Engineer: The site on the ribonuclease P protein component from Bacteroidia mixes hydrophobic side chains, on helices and loops, with acidic residues and lysines. How does a nanobody cover the greasy surface while accommodating the charges around it?

The target sequence is: MNRTFPKSEHLYGIKTIERLYNQGSVFVSYPFRVVYFMVEDKTESVPVRAMVSVSKRKFKNAVDRNRIKRLMRETYRLNKSRLIEFIRENDLNVHLAFQYISDEIISFAEMNSKMEKALDKLIKIISVKVKNIDEIG

The starting nanobody is: QVQLVESGGGLVQAGGSLRLSCAASGSGVSRLLMGWYRQAPGKQRDFLAVISSGGWILYADSVKGRFTISRDNAKNTAYLQMNSLKVEDTAVYYCAAISLARPRLAYWGQGTQVTVSS

Backbone model:
């Protein structure tokens, strides 16, 4: 089980991030607003690239923002395996962003549970196409 | 070109079991999801179950606990074990090979009849 979050799995680059926010799909799984984009480019080397963000407007203290980002990355690292396997098994590539939308810093335990729920919801959203015959073909 | 051949259908008494098979052939088939659907007369085709090459599985609530999907990747064959069959399970059962990356790319078998008598 891969529990690392290496640089190759990080989402960065101005054009890539702009495409994600301009063309991506969005859902809420409190405390996250999740933005995702199904990449059609066959040159992607990993199934999923992800980033986290915390609003400067909501959290003016950089120490607090960095703490939230660390919790988000750590909990993503610990829960990503099911998503990674699902995406790889289905020959997909996905760009993700997690936007923290709570006004409070939540505990590691709560963040971990919420991250697992958010990733499971993403799997469900992508998979619903098999249940809907009109969208299969 | 992907081709799918279903087998294992037939007549069974209520409470009985059947195992359906779907053999897939063609370019790229090993990377596709394989799934089972059914269509009763006068009704829309209903989703039952799907399995990926890596073992990811999803069931419809209506069959969860009674039906089990499995896959032999070496043979590119999917199976549907149907237990505790009811008269309302009577339908034509279809195998499908599906890409989530390209939902317009779905391949269908010709179907196999399952008839459950009381």
């Amino acid at each position: 089980m891969n529990r690392t979050f290496p640089k190759s799995e990080h989402l960065y680059g101005i054009k890539t991030i702009e495409r994600l926010y301009n063309q991506g799909s969005v859902f809420v799984s409190y405390p996250f607003r999740v933005v995702y984009f199904m990449v059609e480019d066959k040159t992607e080397s990993v199934p999923v690239r992800a980033m986290v963000s915390v609003s400067k407007r909501k959290f003016k203290n950089a120490v607090d923002r960095n703490r939230i980002k660390r919790l988000m990355r750590e909990t993503y690292r610990l829960n990503k395996s099911r998503l990674i396997e699902f995406i790889r098994e289905n020959d997909l590539n996905v760009h993700l962003a997690f936007q923290y939308i709570s006004d409070e810093i939540i505990s590691f335990a709560e963040m971990n549970s919420k991250m697992e729920k958010a990733l499971d919801k993403l799997i469900k959203i992508i998979s619903v196409k098999v249940k809907n015959i009109d969208e299969i073909g | 070109q992907v081709q799918l051949v279903e087998s294992g259908g037939g007549l069974v008494q209520a409470g009985g079991s059947l195992r359906l098979s779907c053999a897939a052939s063609g370019s790229g088939v090993s990377r596709l999801l394989m799934g089972w659907y059914r269509q009763a007369p006068g009704k829309q085709r209903d989703f039952l179950a799907v399995i990926s090459s890596g073992g990811w599985i999803l069931y419809a609530d209506s069959v969860k606990g009674r039906f089990t999907i499995s896959r032999d990747n070496a043979k590119n064959t999917a199976y549907l074990q149907m237990n505790s069959l009811k008269v309302e399970d009577t339908a034509v059962y279809y195998c499908a090979a599906i890409s989530l990356a390209r939902p317009r790319l779905a391949y269908w078998g010709q179907g196999t009849q399952v008839t459950v008598s009381s």

Analyst: The structures here are computed, so every effect on binding is a prediction rather than a measurement. Numbering runs sequentially along each chain, without an antibody scheme. At the start, binder framework residues Tyr37, Arg45 and Phe47 lie against the target helix bearing Val130, Lys131 and Ile133. The binder's CDR loops reach target Phe86, Asp91, Leu92 and Ile136.

Engineer: What does P103L+R104S in CDR3 do?

Analyst: Predicted binding is stronger, and both swaps enter the running best. Binder Pro103 only grazes target Ile136, whereas leucine rests against target Lys129 and Ile133. Binder Arg104 has a backbone hydrogen bond with Ile136 that the serine version gives up. Added hydrophobic contact plausibly outweighs that loss, though neither swap can be credited alone.

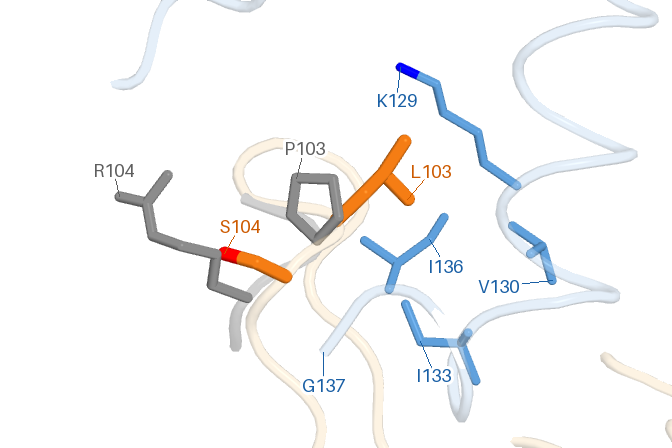
P103L+R104S near target Lys129, Ile133 and Ile136, with old side chains gray, new ones orange and target residues blue. The close-ups each come from a single predicted structure, whose polar contacts are dashed; some don't hold up in repeat predictions, and the text doesn't count them.

Engineer: How about L58Y in CDR2?

Analyst: The calculation strongly disfavors it. Binder Leu58 sits against target Ser127 and Lys131, and with tyrosine there is no reliable docked arrangement. The longer, rigid ring may fit poorly against this helix, so leucine stays.

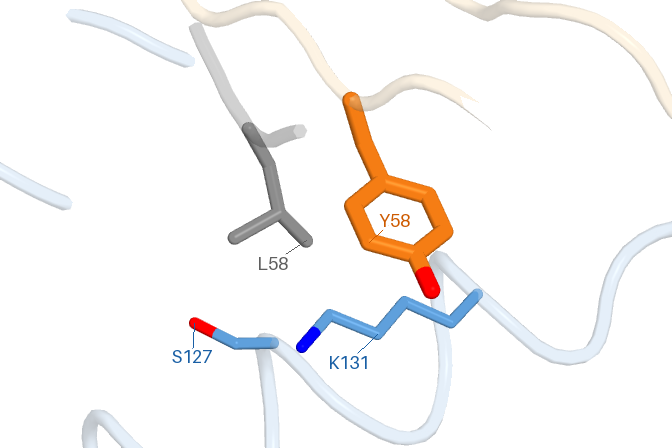
L58Y beside target Ser127 and Lys131.

Engineer: And R31F+L58F, spanning CDR1 and CDR2?

Analyst: The pair is expected to reduce affinity greatly, and is dropped. Binder Arg31 forms a salt bridge with target Asp91, despite lying near the like charge of target Lys42. Phenylalanine cannot replace that bridge, and position 58 again receives a ring. Either could be responsible, as the model cannot place this variant with confidence.

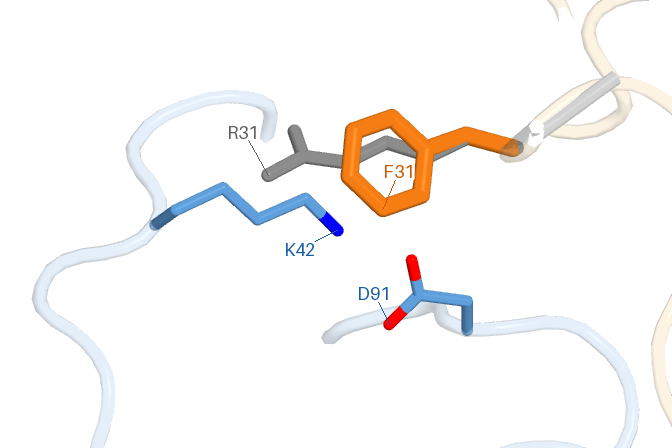
R31F overlaid on the earlier pose, with target Lys42 and Asp91.

Engineer: What happens with W56Y in CDR2?

Analyst: Predicted binding is much weaker. Binder Trp56 covers target Phe86, Glu89 and Asn90, while the tyrosine variant finds no convincing placement. A single ring probably cannot stand in for the broad indole, which is retained.

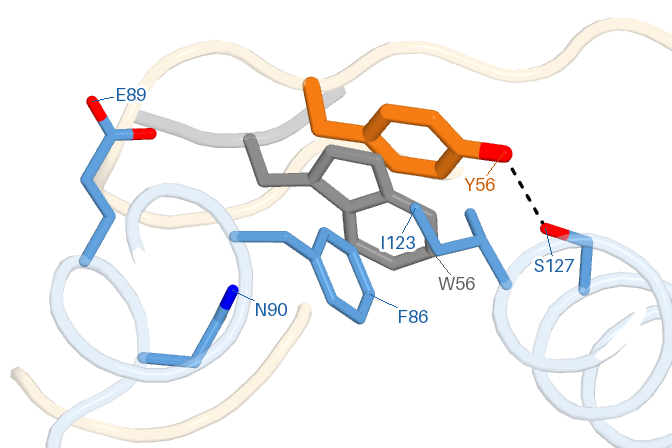
W56Y among target Phe86, Glu89 and Asn90.

Engineer: What about I98F in CDR3?

Analyst: This swap is expected to enhance affinity, and joins the running best. Binder Ile98 touches target Ile133, but phenylalanine spans both Val130 and Ile133, about a helical turn apart. Nearby, binder Leu100 gains target Phe86 and Ile126, and binder Ala101 gains target Met38, although binder Leu33 loses Val130. The ring seems to seat the loop more fully on the hydrophobic patch.

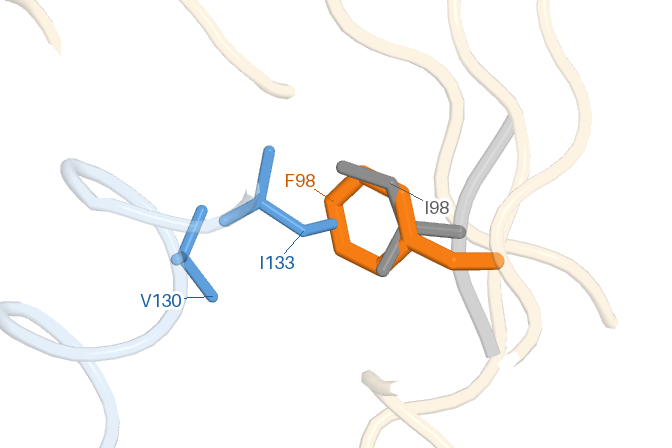
I98F beside target Val130 and Ile133.

Engineer: How does R31N+L100I, in CDR1 and CDR3, compare?

Analyst: The predicted effect is strongly negative, so neither is kept. Binder Arg31 holds target Asp91 through a salt bridge and a hydrogen bond to its backbone, whereas the short, neutral asparagine hardly reaches it. Isoleucine at binder position 100 keeps target Asn90, Leu92 and Ile126 but trades Phe86 for Val130, and binder Ala101 loses target Met38. Lost charge pairing and altered branching could both contribute.

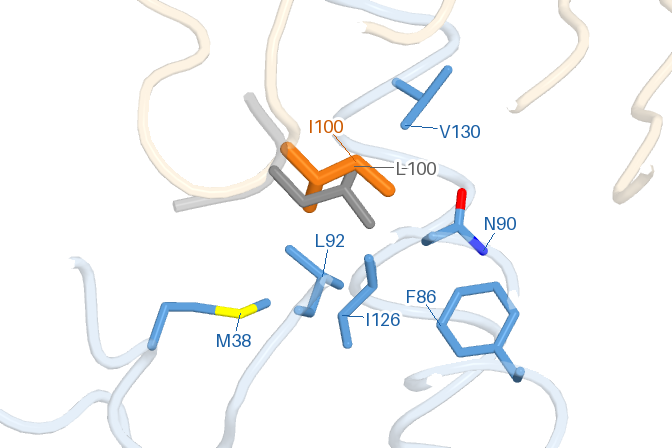
L100I surrounded by target Phe86, Asn90, Leu92, Ile126 and Val130.

Engineer: What comes of G54Y in CDR2?

Analyst: It is heavily disfavored by the calculation. Binder Gly54 makes a backbone-to-backbone hydrogen bond with target Glu89, and tyrosine merely leans on that residue. Binder Ser52 also loses target Asn90, amid other gains and losses. Glycine stays, and its lack of a side chain may be what lets the backbones meet.

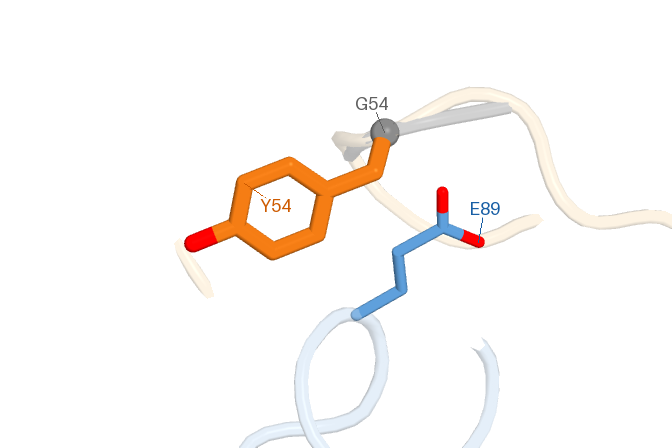
G54Y at target Glu89, with the old binder overlaid on the new pose.

Engineer: And S52Y+A101S, in CDR2 and CDR3?

Analyst: Predicted binding is far weaker, with no trustworthy model of the complex, so the running best stands. Binder Ser52 hydrogen-bonds to the backbone of target Glu89 and touches Asn90, while binder Ala101 nestles against target Met38 and Glu40. Tyrosine might crowd the first spot, or a hydroxyl might sit poorly beside methionine.

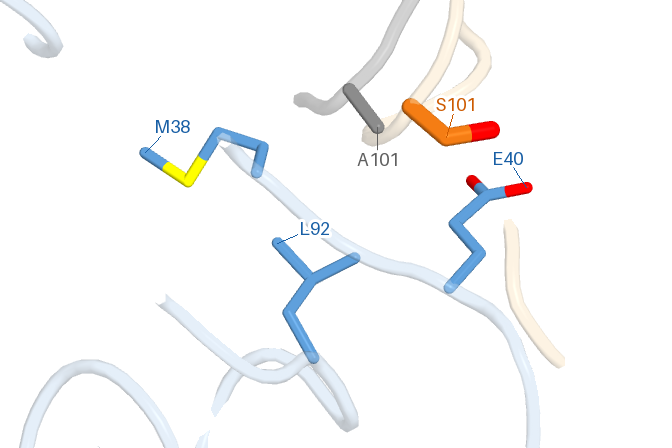
A101S overlaid on the earlier pose, with target Met38, Glu40 and Leu92.

Engineer: What does W56N do in CDR2?

Analyst: It is expected to reduce affinity sharply, and is set aside. Binder Trp56 lies over target Phe86 and Glu89, and the asparagine variant cannot be placed reliably. Together with the tyrosine result, this suggests a need for tryptophan's large, flat surface.

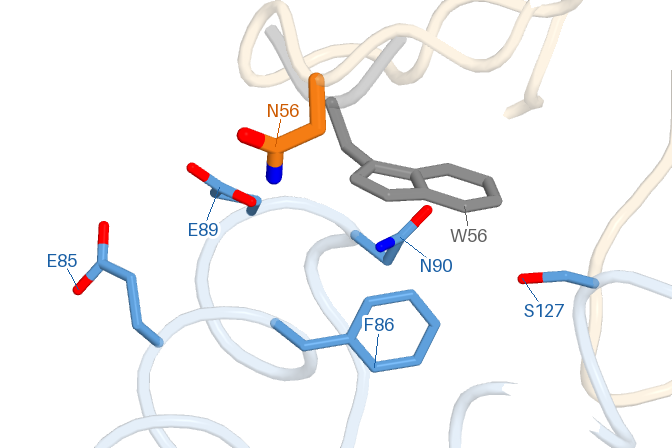
W56N overlaid on the earlier pose, near target Phe86, Glu89 and Asn90.

Engineer: How does L33F in CDR1 fare?

Analyst: The predicted effect is large and negative, so leucine remains. Binder Leu33 only brushes target Asn90, and phenylalanine makes fuller contact. However, binder Trp56 loses target Glu89 and binder Leu100 loses target Phe86. The ring may displace its neighbors, but other contacts appear too, so the size of the drop is not well explained.

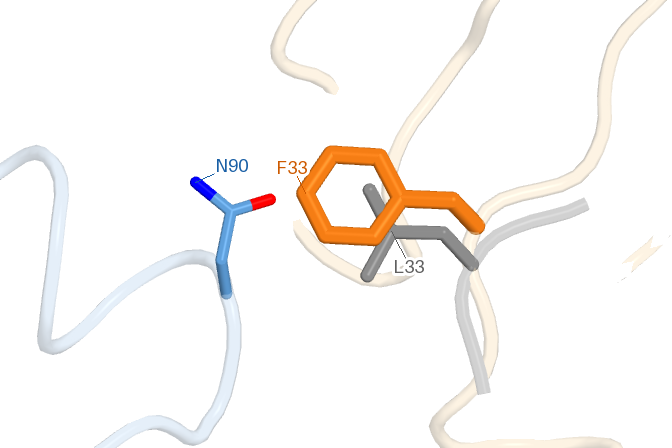
L33F next to target Asn90.

Engineer: What about S53P+W56M, both in CDR2?

Analyst: The calculation strongly disfavors the pair, which has no dependable placement and is discarded. Binder Ser53 lightly touches target Glu89 and Asp91, and proline could distort the loop there. Methionine is hydrophobic but lacks the ring that binder Trp56 lays on target Phe86. This step cannot separate the two effects.

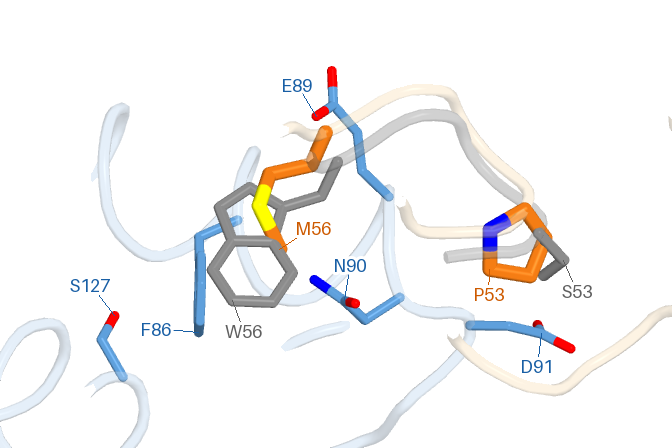
S53P+W56M near target Phe86, Glu89, Asn90 and Asp91.

Engineer: And F98R in CDR3?

Analyst: Much weaker binding is predicted, and phenylalanine stays. Binder Phe98 covers target Val130 and Ile133, while the arginine variant's position is uncertain. Burying a charge against those nonpolar side chains would presumably be costly.

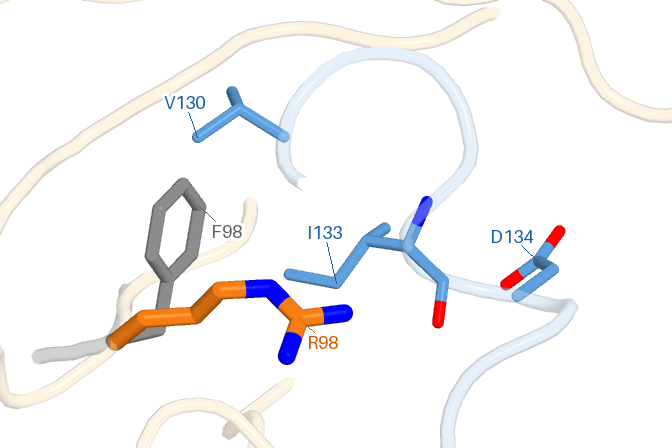
F98R overlaid on the earlier pose, with target Val130, Ile133 and Asp134.

Engineer: What follows from R31T+S52V, in CDR1 and CDR2?

Analyst: These swaps are expected to reduce affinity greatly, and are not carried forward. Threonine cannot reproduce binder Arg31's salt bridge to target Asp91, and valine lacks the hydroxyl of binder Ser52, which bonds to target Glu89. No credible complex emerges, so blaming those polar losses is an inference.

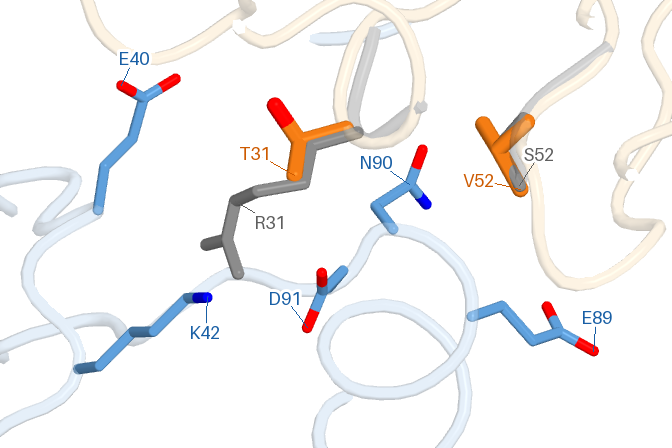
R31T+S52V overlaid on the earlier pose, near target Lys42, Glu89, Asn90 and Asp91.

Engineer: How about F98G+L103I in CDR3?

Analyst: The predicted effect is strongly negative, leaving the running best unchanged. Glycine removes the ring covering target Val130 and Ile133, while isoleucine reshapes binder Leu103, which now meets target Lys129 and Ile136. The variant has no reliable docked structure. The missing ring seems the likelier cause, though it is not isolated here.

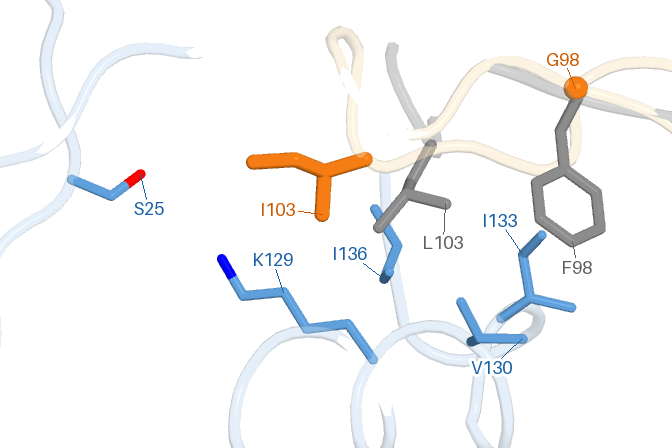
F98G+L103I overlaid on the earlier pose, with target Lys129, Val130, Ile133 and Ile136.

Engineer: What does L103V do in CDR3?

Analyst: Predicted binding is essentially unchanged, and the running best keeps leucine. Valine reaches the same target residues, Lys129 and Ile136, suggesting that a smaller aliphatic side chain suffices. Contacts shift elsewhere with little net effect: binder Leu58, for example, leaves target Ser127 and Lys131, while binder Trp56 picks up Ser127.

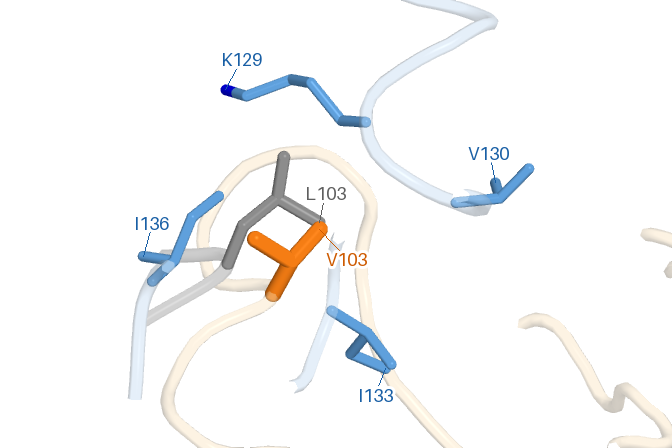
L103V near target Lys129, Ile133 and Ile136.

Engineer: Which design is best overall?

Analyst: The one carrying P103L+R104S+I98F. Its predicted binding is much stronger than that of the start, although confidence in the modeled interface is only moderate.

Its sequence is: QVQLVESGGGLVQAGGSLRLSCAASGSGVSRLLMGWYRQAPGKQRDFLAVISSGGWILYADSVKGRFTISRDNAKNTAYLQMNSLKVEDTAVYYCAAFSLARLSLAYWGQGTQVTVSS

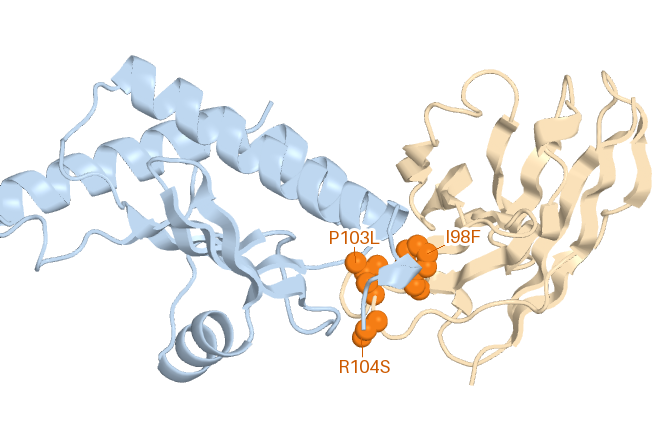
The whole final complex, with the target pale blue, the binder pale orange and the side chains changed by P103L+R104S+I98F as orange spheres.

Engineer: So what does this target want from a binder?

Analyst: The predictions favor a hydrophobic CDR3, supported by framework contacts along the target helix. That means binder Phe98 over target Val130 and Ile133, and leucine or valine at 103 against target Lys129 and Ile136. The best design also keeps binder Leu100 among target Phe86, Leu92 and Ile126. In CDR2, tryptophan is preferred at 56, over target Phe86.

Along the target's Glu89 to Asp91 stretch, the predictions favor close polar pairing: binder Gly54 and Ser52 for hydrogen bonds to the backbone, and Arg31 for the salt bridge. The evidence for binder positions 31, 52 and 100 comes only from paired swaps. The calculations argue against new aromatic rings at binder positions 33, 54 and 58, a positive charge at 98, and smaller replacements for Trp56.